# Side-chain swaps in a nanobody designed against SecB

The target was the protein-export protein SecB from Ignatzschineria.

Target sequence: MSETNQTNEVNQENQASFDILRIYTKNVSLESPSTPEIFKMEVQPEIQIQLSNEEREIEPGIHEVALKVTVTAKSEDKIMFIAEVEQAGLFQLVNFPAEQLQAIRGGYCPNILYPYARQSLDNLISKGGFPPVILSPINFEAVYAERQAQMRADAENMDA

Starting nanobody, numbered sequentially along the chain: QVQLVESGGGVVQPGRSLRLSCAASGSTSSLYAMGWYRQAPGKQRELVASIYIRSGDTNYADSVKGRFTISRDNSKNTMYLQMNSLKPEDTAVYYCYAVTMRILSVNEVILNRYWGQGTQVTVSS

Predicted structure:
């Protein structure tokens, strides 16, 4: 009787847990170096998106994940605008195995942050006087998996 | 630098089918996703369907689920949209798009988006 209860209590105390404590914007910027002349151009802009993320453990089990999204729009080799948002969150990540923790911080957490960053980017682009930019859906877990696959391939080549 | 060329648009009666093609050329080794958007007169461009290159996972707008099928021929870098049971509401210019992904570092990736020129689909009796 007592052994069964002790085993169950230990397992409950060691269960992995995930919580969102806070979501916040760390930085926003907009640059439009070719205005007002760029407004005369009606060519569909080329869109480049640069994604960068940083993670740090600020207290035991509490991690800041920051997703920086930089959208560069060009028309005929001229920069129409550069819009950037750094969107962050505080996440409580307790009792995850190390590999799972990295996947959560590198893929799952950015997926949570991206809609907030996207809304901020849409607002910035509108404030710049530009028409809406269609941002393709991004699956950050798929991006994370692709990065991990490339890093494994690179490590295997270096071991040769 | 990816170039996209659409084909297969035209005029059809309601209930009929069309198949759109999109051929990708240029720097295609870094393709991450491809898909179709459409834009009807006076409306915003909307996502129709997409496909992720590595996983093959697909995504569809609710308005086309069960009627449209996106597919890809990896050997030719050609994407298709099979459009069955066409309705007048499907009338639009259909644009192919592609996204390339380049990994710069452990923490940085770059996505570039490319559009095709568009192909007209008209569904009317």
């Amino acid at each position: 009787m007592s052994e069964t209860n002790q085993t169950n209590e230990v397992n409950q105390e060691n269960q992995a847990s995930f919580d969102i404590l806070r979501i916040y914007t760390k930085n926003v910027s907009l640059e439009s170096p070719s205005t007002p002349e760029i407004f005369k151009m009606e060519v569909q802009p080329e869109i480049q998106i640069q994604l960068s993320n940083e993670e740090r453990e600020i207290e035991p089990g509490i991690h800041e994940v920051a997703l920086k999204v930089t959208v560069t729009a060009k028309s005929e080799d001229k920069i129409m605008f550069i819009a950037e948002v750094e969107q962050a969150g505080l996440f409580q990540l307790v009792n995850f195995p190390a590999e799972q923790l990295q996947a959560i911080r590198g893929g799952y957490c950015p997926n949570i942050l991206y809609p907030y960053a996207r809304q901020s980017l849409d607002n910035l682009i509108s404030k710049g006087g530009f028409p809406p930019v269609i941002l393709s859906p991004i699956n950050f877990e798929a991006v994370y998996a692709e990065r991990q696959a490339q890093m494994r391939a690179d490590a295997e080549n270096m071991d040769a | 630098q990816v170039q996209l060329v659409e084909s297969g648009g035209g005029v059809v009666q309601p209930g009929r089918s069309l198949r759109l093609s999109c051929a990708a050329s240029g720097s295609t080794s870094s393709l991450y996703a491809m898909g179709w958007y459409r834009q009807a007169p006076g409306k915003q461009r909307e996502l129709v369907a997409s496909i992720y290159i590595r996983s093959g996972d697909t995504n569809y707008a609710d308005s086309v689920k069960g009627r449209f099928t996106i597919s890809r021929d990896n050997s030719k870098n050609t994407m298709y949209l099979q459009m069955n049971s066409l309705k007048p509401e499907d009338t639009a210019v259909y644009y192919c798009y592609a996204v390339t992904m380049r990994i710069l570092s452990v923490n940085e990736v770059i996505l570039n988006r490319y559009w095709g020129q568009g192909t007209q689909v008209t569904v009317s009796s």

All structures and outcomes were computed rather than measured, with the effect of each swap inferred from how a model rated the predicted interface.

## I103L

Ile103, in the nanobody's CDR3 loop, lay against Glu146, Arg147 and Gln150 on a target helix. With leucine in its place, predicted binding was unchanged, and the starting design remained the current lead. Leu103 still touched Arg147 and Gln150 but not Glu146, and the binder's Val106 lost contact with the target's Met151. The site apparently tolerated a reshaped hydrophobic side chain.

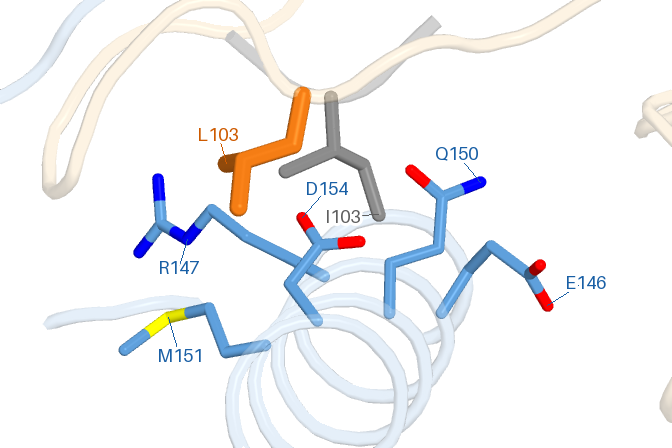
The I103L swap near the target's Glu146, Arg147 and Gln150, with the old side chain in gray, the new one in orange and target residues in blue. These views use one predicted model apiece and draw its polar contacts as dashes; a bond that most other predictions lack is treated as absent in the text.

## R113Q

Arg113, in CDR3, paired its backbone with the target's Ile47, leaned on Ile134 and hydrogen-bonded to that residue's backbone. Swapping it for glutamine produced a large predicted gain, and this candidate became the current lead.

Gln113 kept both links, packed against Ile47 and added hydrogen bonds to the backbone and side chain of the target's Ser136. The binder's Tyr97 also settled against Ser136. A shorter, neutral amide can both donate and accept hydrogen bonds, which probably suited this uncharged target loop better than arginine did.

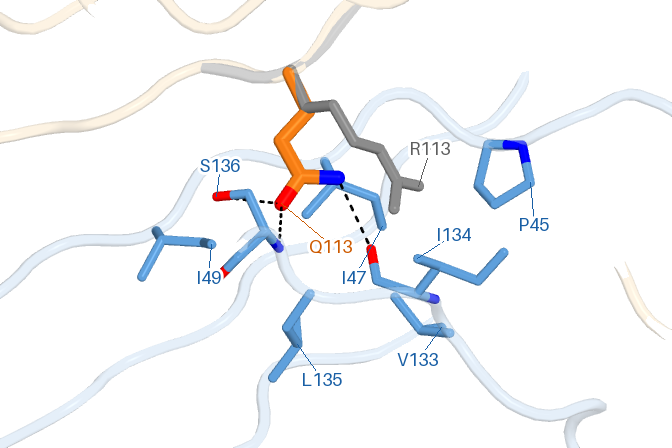
The R113Q swap with the target's Ile47, Ile134, Leu135 and Ser136.

## V99N

Val99 of CDR3 only grazed the target's Ser136. An asparagine there left predicted affinity about where it was, and the swap was not kept. Asn99 hydrogen-bonded to Ser136, while the binder's Tyr37 bonded to the backbone of the target's Leu135 and joined binder Leu47 against target Pro137. These additions may only have repaid the cost of taking a polar amide out of water.

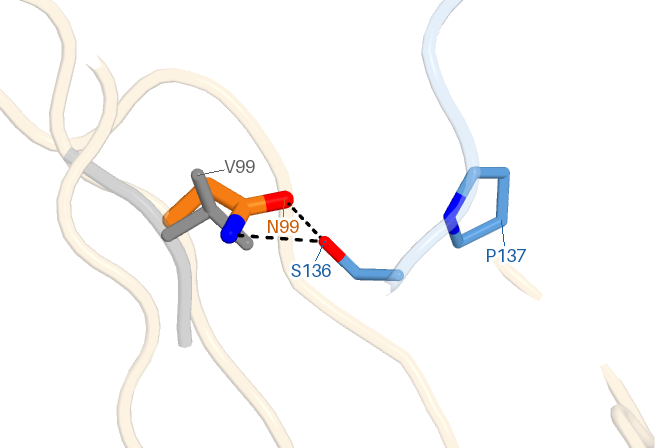
The V99N swap beside the target's Ser136 and Pro137.

## I110G

Ile110, in CDR3, rested across Gln48 and Gln50 of a target strand. The glycine candidate was expected to be a weaker binder and was dropped. Gly110 hardly reached the target's Ile49 and Gln50, and the binder's Asn112 lost its hydrogen bond to Gln48, although binder Leu47 and Tyr97 gained contact with target Pro137. Glycine probably removed useful packing and loosened a segment that needed to stay extended.

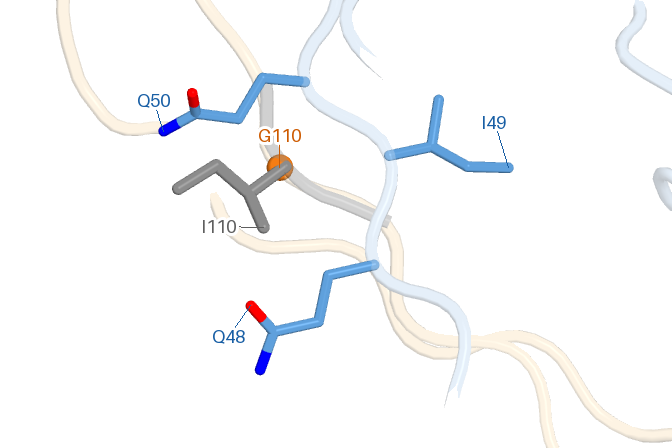
The I110G swap with the target's Gln48, Ile49 and Gln50.

## S105A

Ser105 of CDR3 made only glancing contact with the target's Arg147. The model registered no real change with alanine, and the current lead stood. Ala105 had no steady partner, and the binder's Glu108 slipped away from the target's Ser52. The serine hydroxyl evidently contributed little.

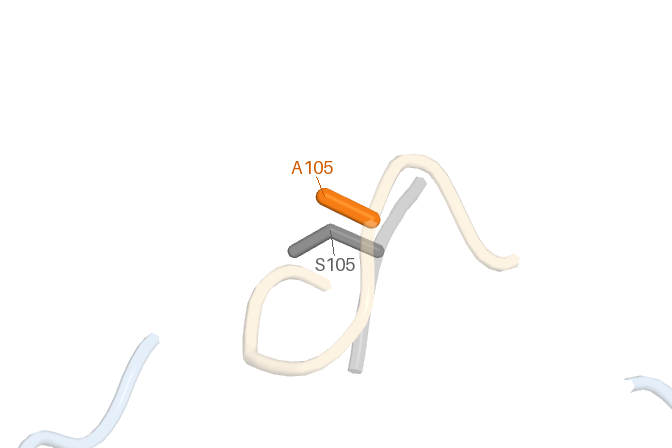
The S105A swap, with no target residue near enough to be drawn.

## A33S and I103V

This candidate combined swaps at Ala33 in CDR1, which had no steady target contact, and Ile103, which lay on the target's Glu146, Arg147 and Gln150. Predicted affinity rose, and both swaps were carried into the new lead.

Ser33 likewise stayed clear of the target. Val103 retained Arg147 and Gln150 without reaching Glu146, and the binder's Leu47 came to rest on the target's Pro137. These contacts did not readily explain the gain, and neither swap could be credited alone.

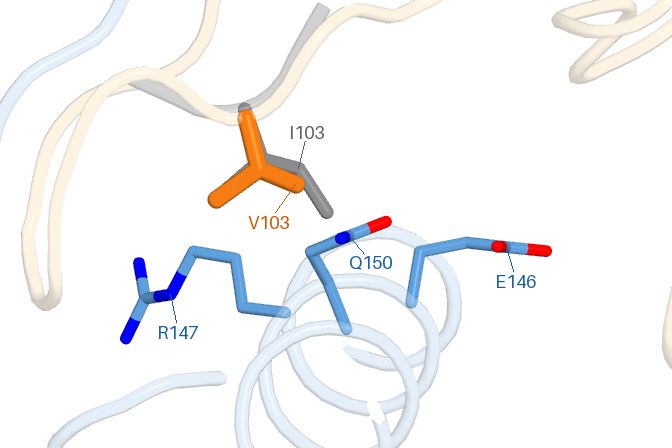
The I103V swap beside the target's Glu146, Arg147 and Gln150.

## E108H

In the current lead, Glu108 of CDR3 sat against Ser52 on the target strand. Histidine reduced predicted binding and was not adopted. His108 kept that contact and even added a hydrogen bond to the target's Gln50, so the contacts left the loss unexplained. The missing negative charge or the stiffer ring may have mattered.

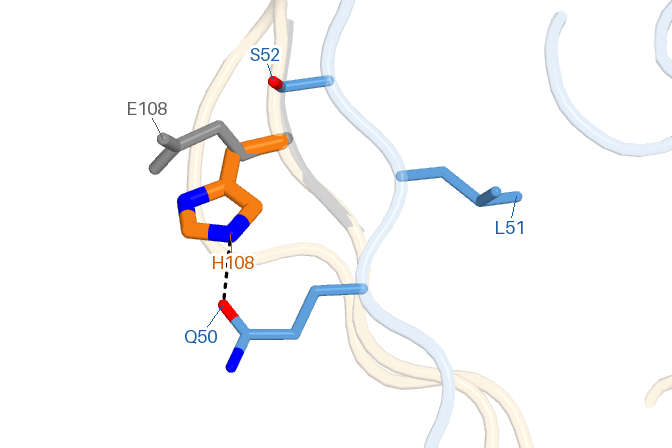
The E108H swap with the target's Gln50, Leu51 and Ser52.

## V109Y

Val109, in CDR3, paired its backbone with the target's Leu51, and its side chain touched Leu51, Val143 and Arg147, where strand met helix. With tyrosine, the candidate was less likely to bind, by the model, and was set aside. Tyr109 had the same partners as valine. The large phenol ring may have fitted less comfortably between strand and helix, though the contacts did not show why.

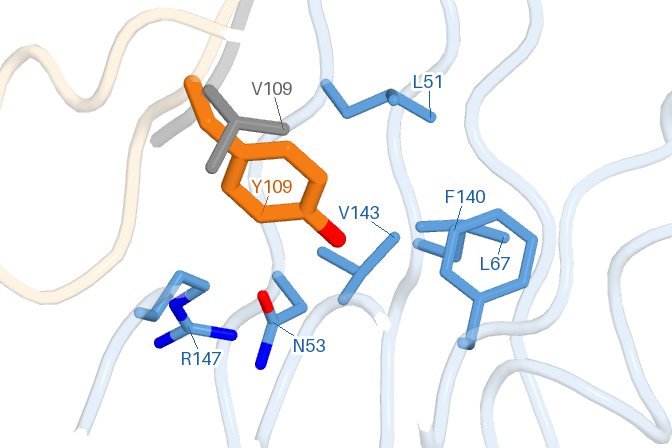
The V109Y swap among the target's Leu51, Val143 and Arg147.

## L111M

Leu111, also in CDR3, formed a backbone pairing with the target's Ile49 and nestled against Leu51 and Ile138. Methionine brought neither a predicted gain nor a loss, so leucine stayed. Met111 reproduced those contacts, although the binder's Gln113 no longer packed on the target's Leu135 and Ser136. A flexible hydrophobic chain of similar size seemed an adequate substitute.

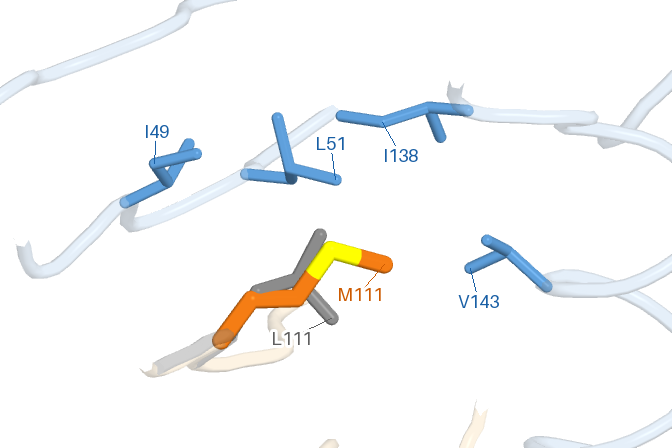
The L111M swap with the target's Ile49, Leu51 and Ile138.

## Y32I and L111V

Tyr32 of CDR1 covered Ala142 and Val143 on the target helix and hydrogen-bonded to the backbone of Asn139, while Leu111 touched the target's Leu51 and Ile138. Swapping them for isoleucine and valine, respectively, gave a predicted loss, and neither swap was retained.

Ile32 touched only the target's Glu146, and Val111 kept only its backbone pairing with Ile49. The binder's Met101 gained contact with the target's Arg147, but binder Tyr37, Leu47 and Val109 lost their packing on target Ile134, Pro137 and Val143, respectively. Both swaps gave up hydrophobic contact, so either or both could have been responsible.

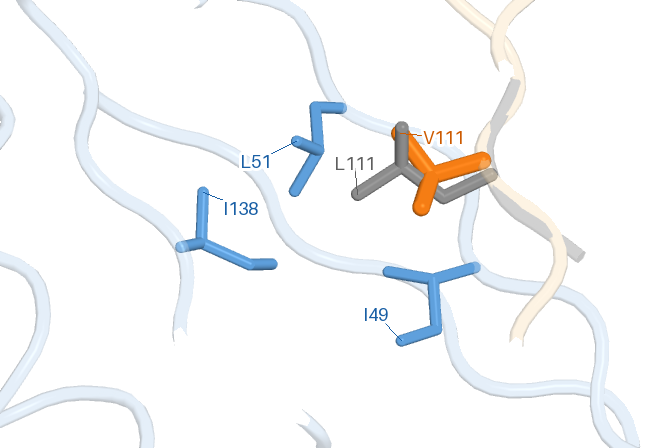
The L111V swap near the target's Ile49, Leu51 and Ile138.

## Y32R

Tyr32, with its ring on the target's Ala142 and Val143 and its hydrogen bond to Asn139, was next swapped for arginine alone. Predicted affinity fell, leaving the current lead in place. Arg32 left those partners for a salt bridge with the target's Glu146, and the binder's Tyr52 took over the bond to the Asn139 backbone. A surface ion pair apparently could not replace a ring covering the helix's nonpolar patch.

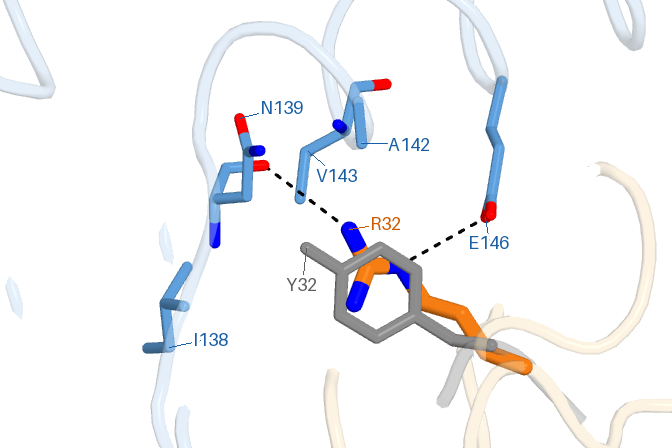
The Y32R swap with the target's Asn139, Ala142, Val143 and Glu146.

## L111T

Threonine was tried in place of Leu111, whose side chain lay on the target's Leu51 and Ile138. The predicted loss was large, and the candidate was discarded. Thr111 kept the backbone pairing with the target's Ile49 and added a hydrogen bond to that backbone, but reached neither Leu51 nor Ile138. The binder's Asn112 gained packing on target Gln48, while binder Val103 lost target Gln150. A short, polar side chain probably left the hydrophobic site poorly filled.

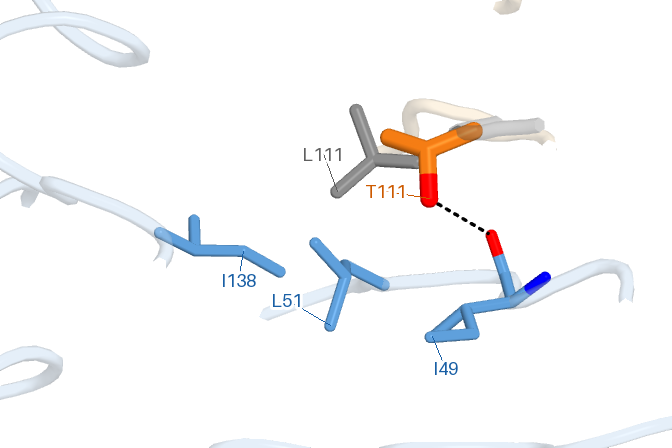
The L111T swap beside the target's Ile49, Leu51 and Ile138.

## V99I and N107S

Both swaps fell in CDR3, where Val99 brushed the target's Ser136, and Asn107 paired its backbone with the target's Asn53 and made a further hydrogen bond to that backbone. The candidate was expected to be a much weaker binder and went no further.

Ile99 remained marginal to the interface, and Ser107 kept only the backbone pairing. The missing bond may have loosened the end of the paired strand, but the bulkier isoleucine could also have disturbed the loop, and the two effects were not separated.

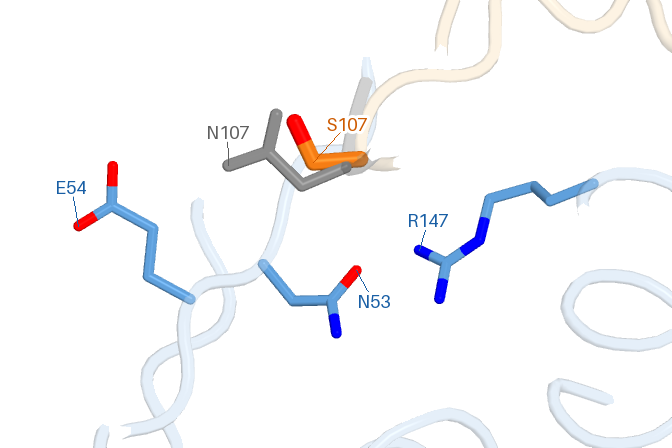
The N107S swap with the target's Asn53, Glu54 and Arg147.

## Y32F

Swapping Tyr32 for phenylalanine removed the hydroxyl from a residue that bonded to the target's Asn139 backbone and lay over Ala142 and Val143. Predicted binding was improved, making this candidate the current lead.

Phe32 stayed on Ala142 and Val143 and also touched Glu146, while the binder's Tyr52 supplied the hydrogen bond to Asn139. The same handover had occurred with arginine, so it was not sufficient for a gain. The likelier explanation was a ring that preserved the nonpolar packing, which both Arg32 and Ile32 had lost, and perhaps settled better without its hydroxyl.

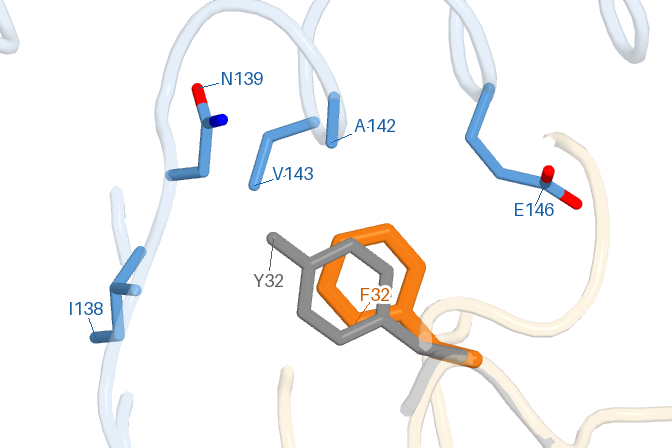
The Y32F swap with the target's Asn139, Ala142, Val143 and Glu146.

## V103D

Val103 leaned on Arg147 and Gln150 of the target helix. Aspartate lowered predicted affinity, and valine was retained. Asp103 formed a salt bridge with Arg147, and the backbone of the binder's Ser105 bonded to the same arginine. However, the packing at position 103 disappeared, and binder Tyr52, Val106 and Val109 lost their links to target Asn139, Met151 and Val143, respectively. Since isoleucine, leucine and valine had all been accommodated, nonpolar contact seemed more useful here than charge pairing.

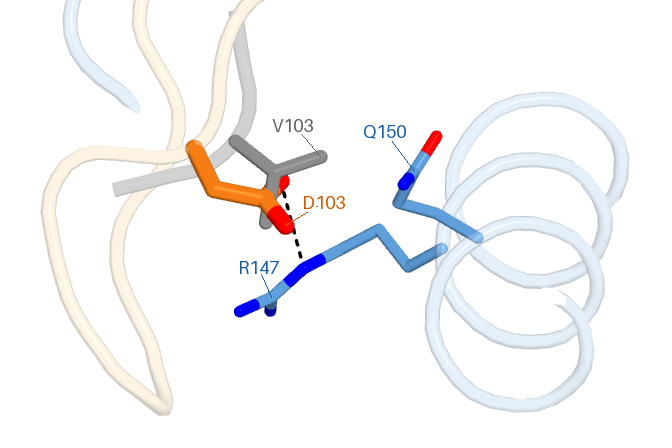
The V103D swap beside the target's Arg147 and Gln150.

## L111I

Leu111, packed on the target's Leu51 and Ile138, was exchanged for its isomer isoleucine. By the model, this candidate was less likely to bind, and it was not pursued. Ile111 kept those contacts and the backbone pairing and also packed on the target's Ile49, while the binder's Gln113 lost its packing on target Ser136.

The contacts offered no clear cause. However, isoleucine, threonine and valine all branch at the beta carbon, whereas leucine and methionine do not. The site may therefore disfavor bulk close to the backbone, although valine was tried only alongside another swap.

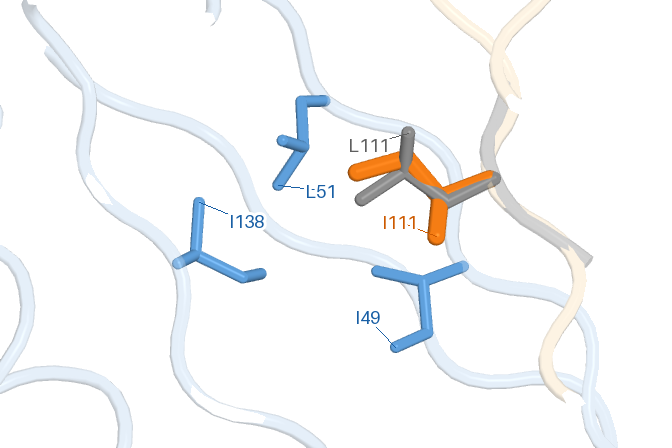
The L111I swap among the target's Ile49, Leu51 and Ile138.

## S50G

The binder's Ser50, in CDR2, only skimmed the target's Pro137. Predicted binding held steady with glycine, and the current lead was kept. Gly50 had no lasting target contact, suggesting that the serine had added little to the interface.

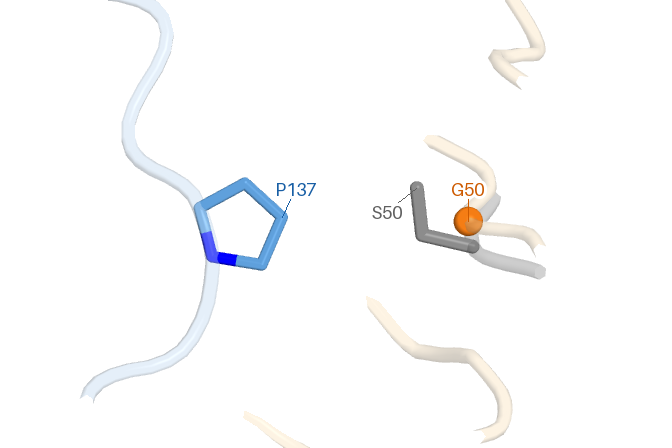
The S50G swap near the target's Pro137.

## S105K

Ser105, at the fringe of the target's Arg147, was swapped for lysine. This made no appreciable difference to predicted affinity and was not carried forward. Lys105 found no steady partner, while the binder's Met101 gained contact with target Arg147 and binder Val109 lost target Val143. Together with the alanine result, this suggested a side chain facing solvent.

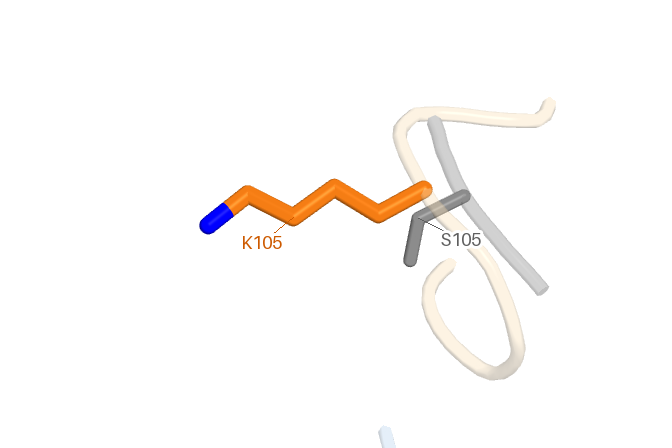
The S105K swap, with no target residue within drawing range.

## The best design and what the predictions favored

The best design carried Y32F, A33S, I103V and R113Q. It was expected to be a much stronger binder than the starting nanobody, and its interface was modelled with confidence.

Final sequence: QVQLVESGGGVVQPGRSLRLSCAASGSTSSLFSMGWYRQAPGKQRELVASIYIRSGDTNYADSVKGRFTISRDNSKNTMYLQMNSLKPEDTAVYYCYAVTMRVLSVNEVILNQYWGQGTQVTVSS

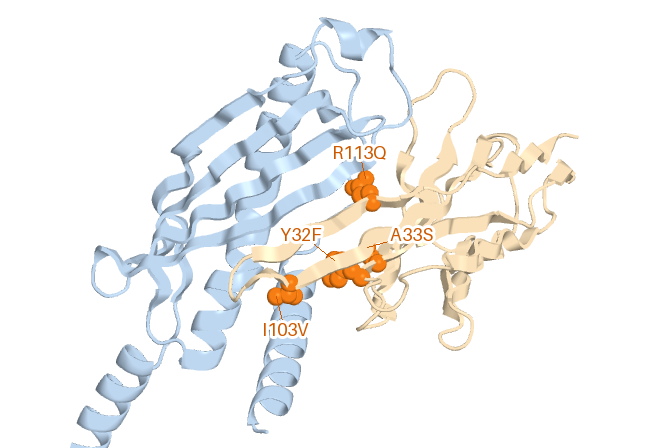
The whole final complex, with the target in pale blue, the binder in pale orange and side chains that differ from the start as orange spheres.

The predictions favored an extended CDR3 whose positions 107, 109, 111 and 113 paired through the backbone with the target's Asn53, Leu51, Ile49 and Ile47, respectively. Along this binder strand they preferred glutamate over histidine at 108, valine over tyrosine at 109 and isoleucine over glycine at 110. Position 111 needed leucine or methionine against the target's Leu51 and Ile138, and position 113 did far better with a neutral amide bonded to the target loop around Ser136. Asn107 appeared worth preserving, although its role was never isolated.

Against the target helix, the model favored phenylalanine at binder position 32, over Ala142 and Val143, and an aliphatic residue at 103, beside Arg147 and Gln150. Binder positions 50 and 105 tolerated the swaps tried. The changes to avoid, according to the predictions, were polar or beta-branched residues at 111, glycine or a bulky ring within the paired strand, and trading nonpolar packing for a salt bridge to the target's Glu146 or Arg147.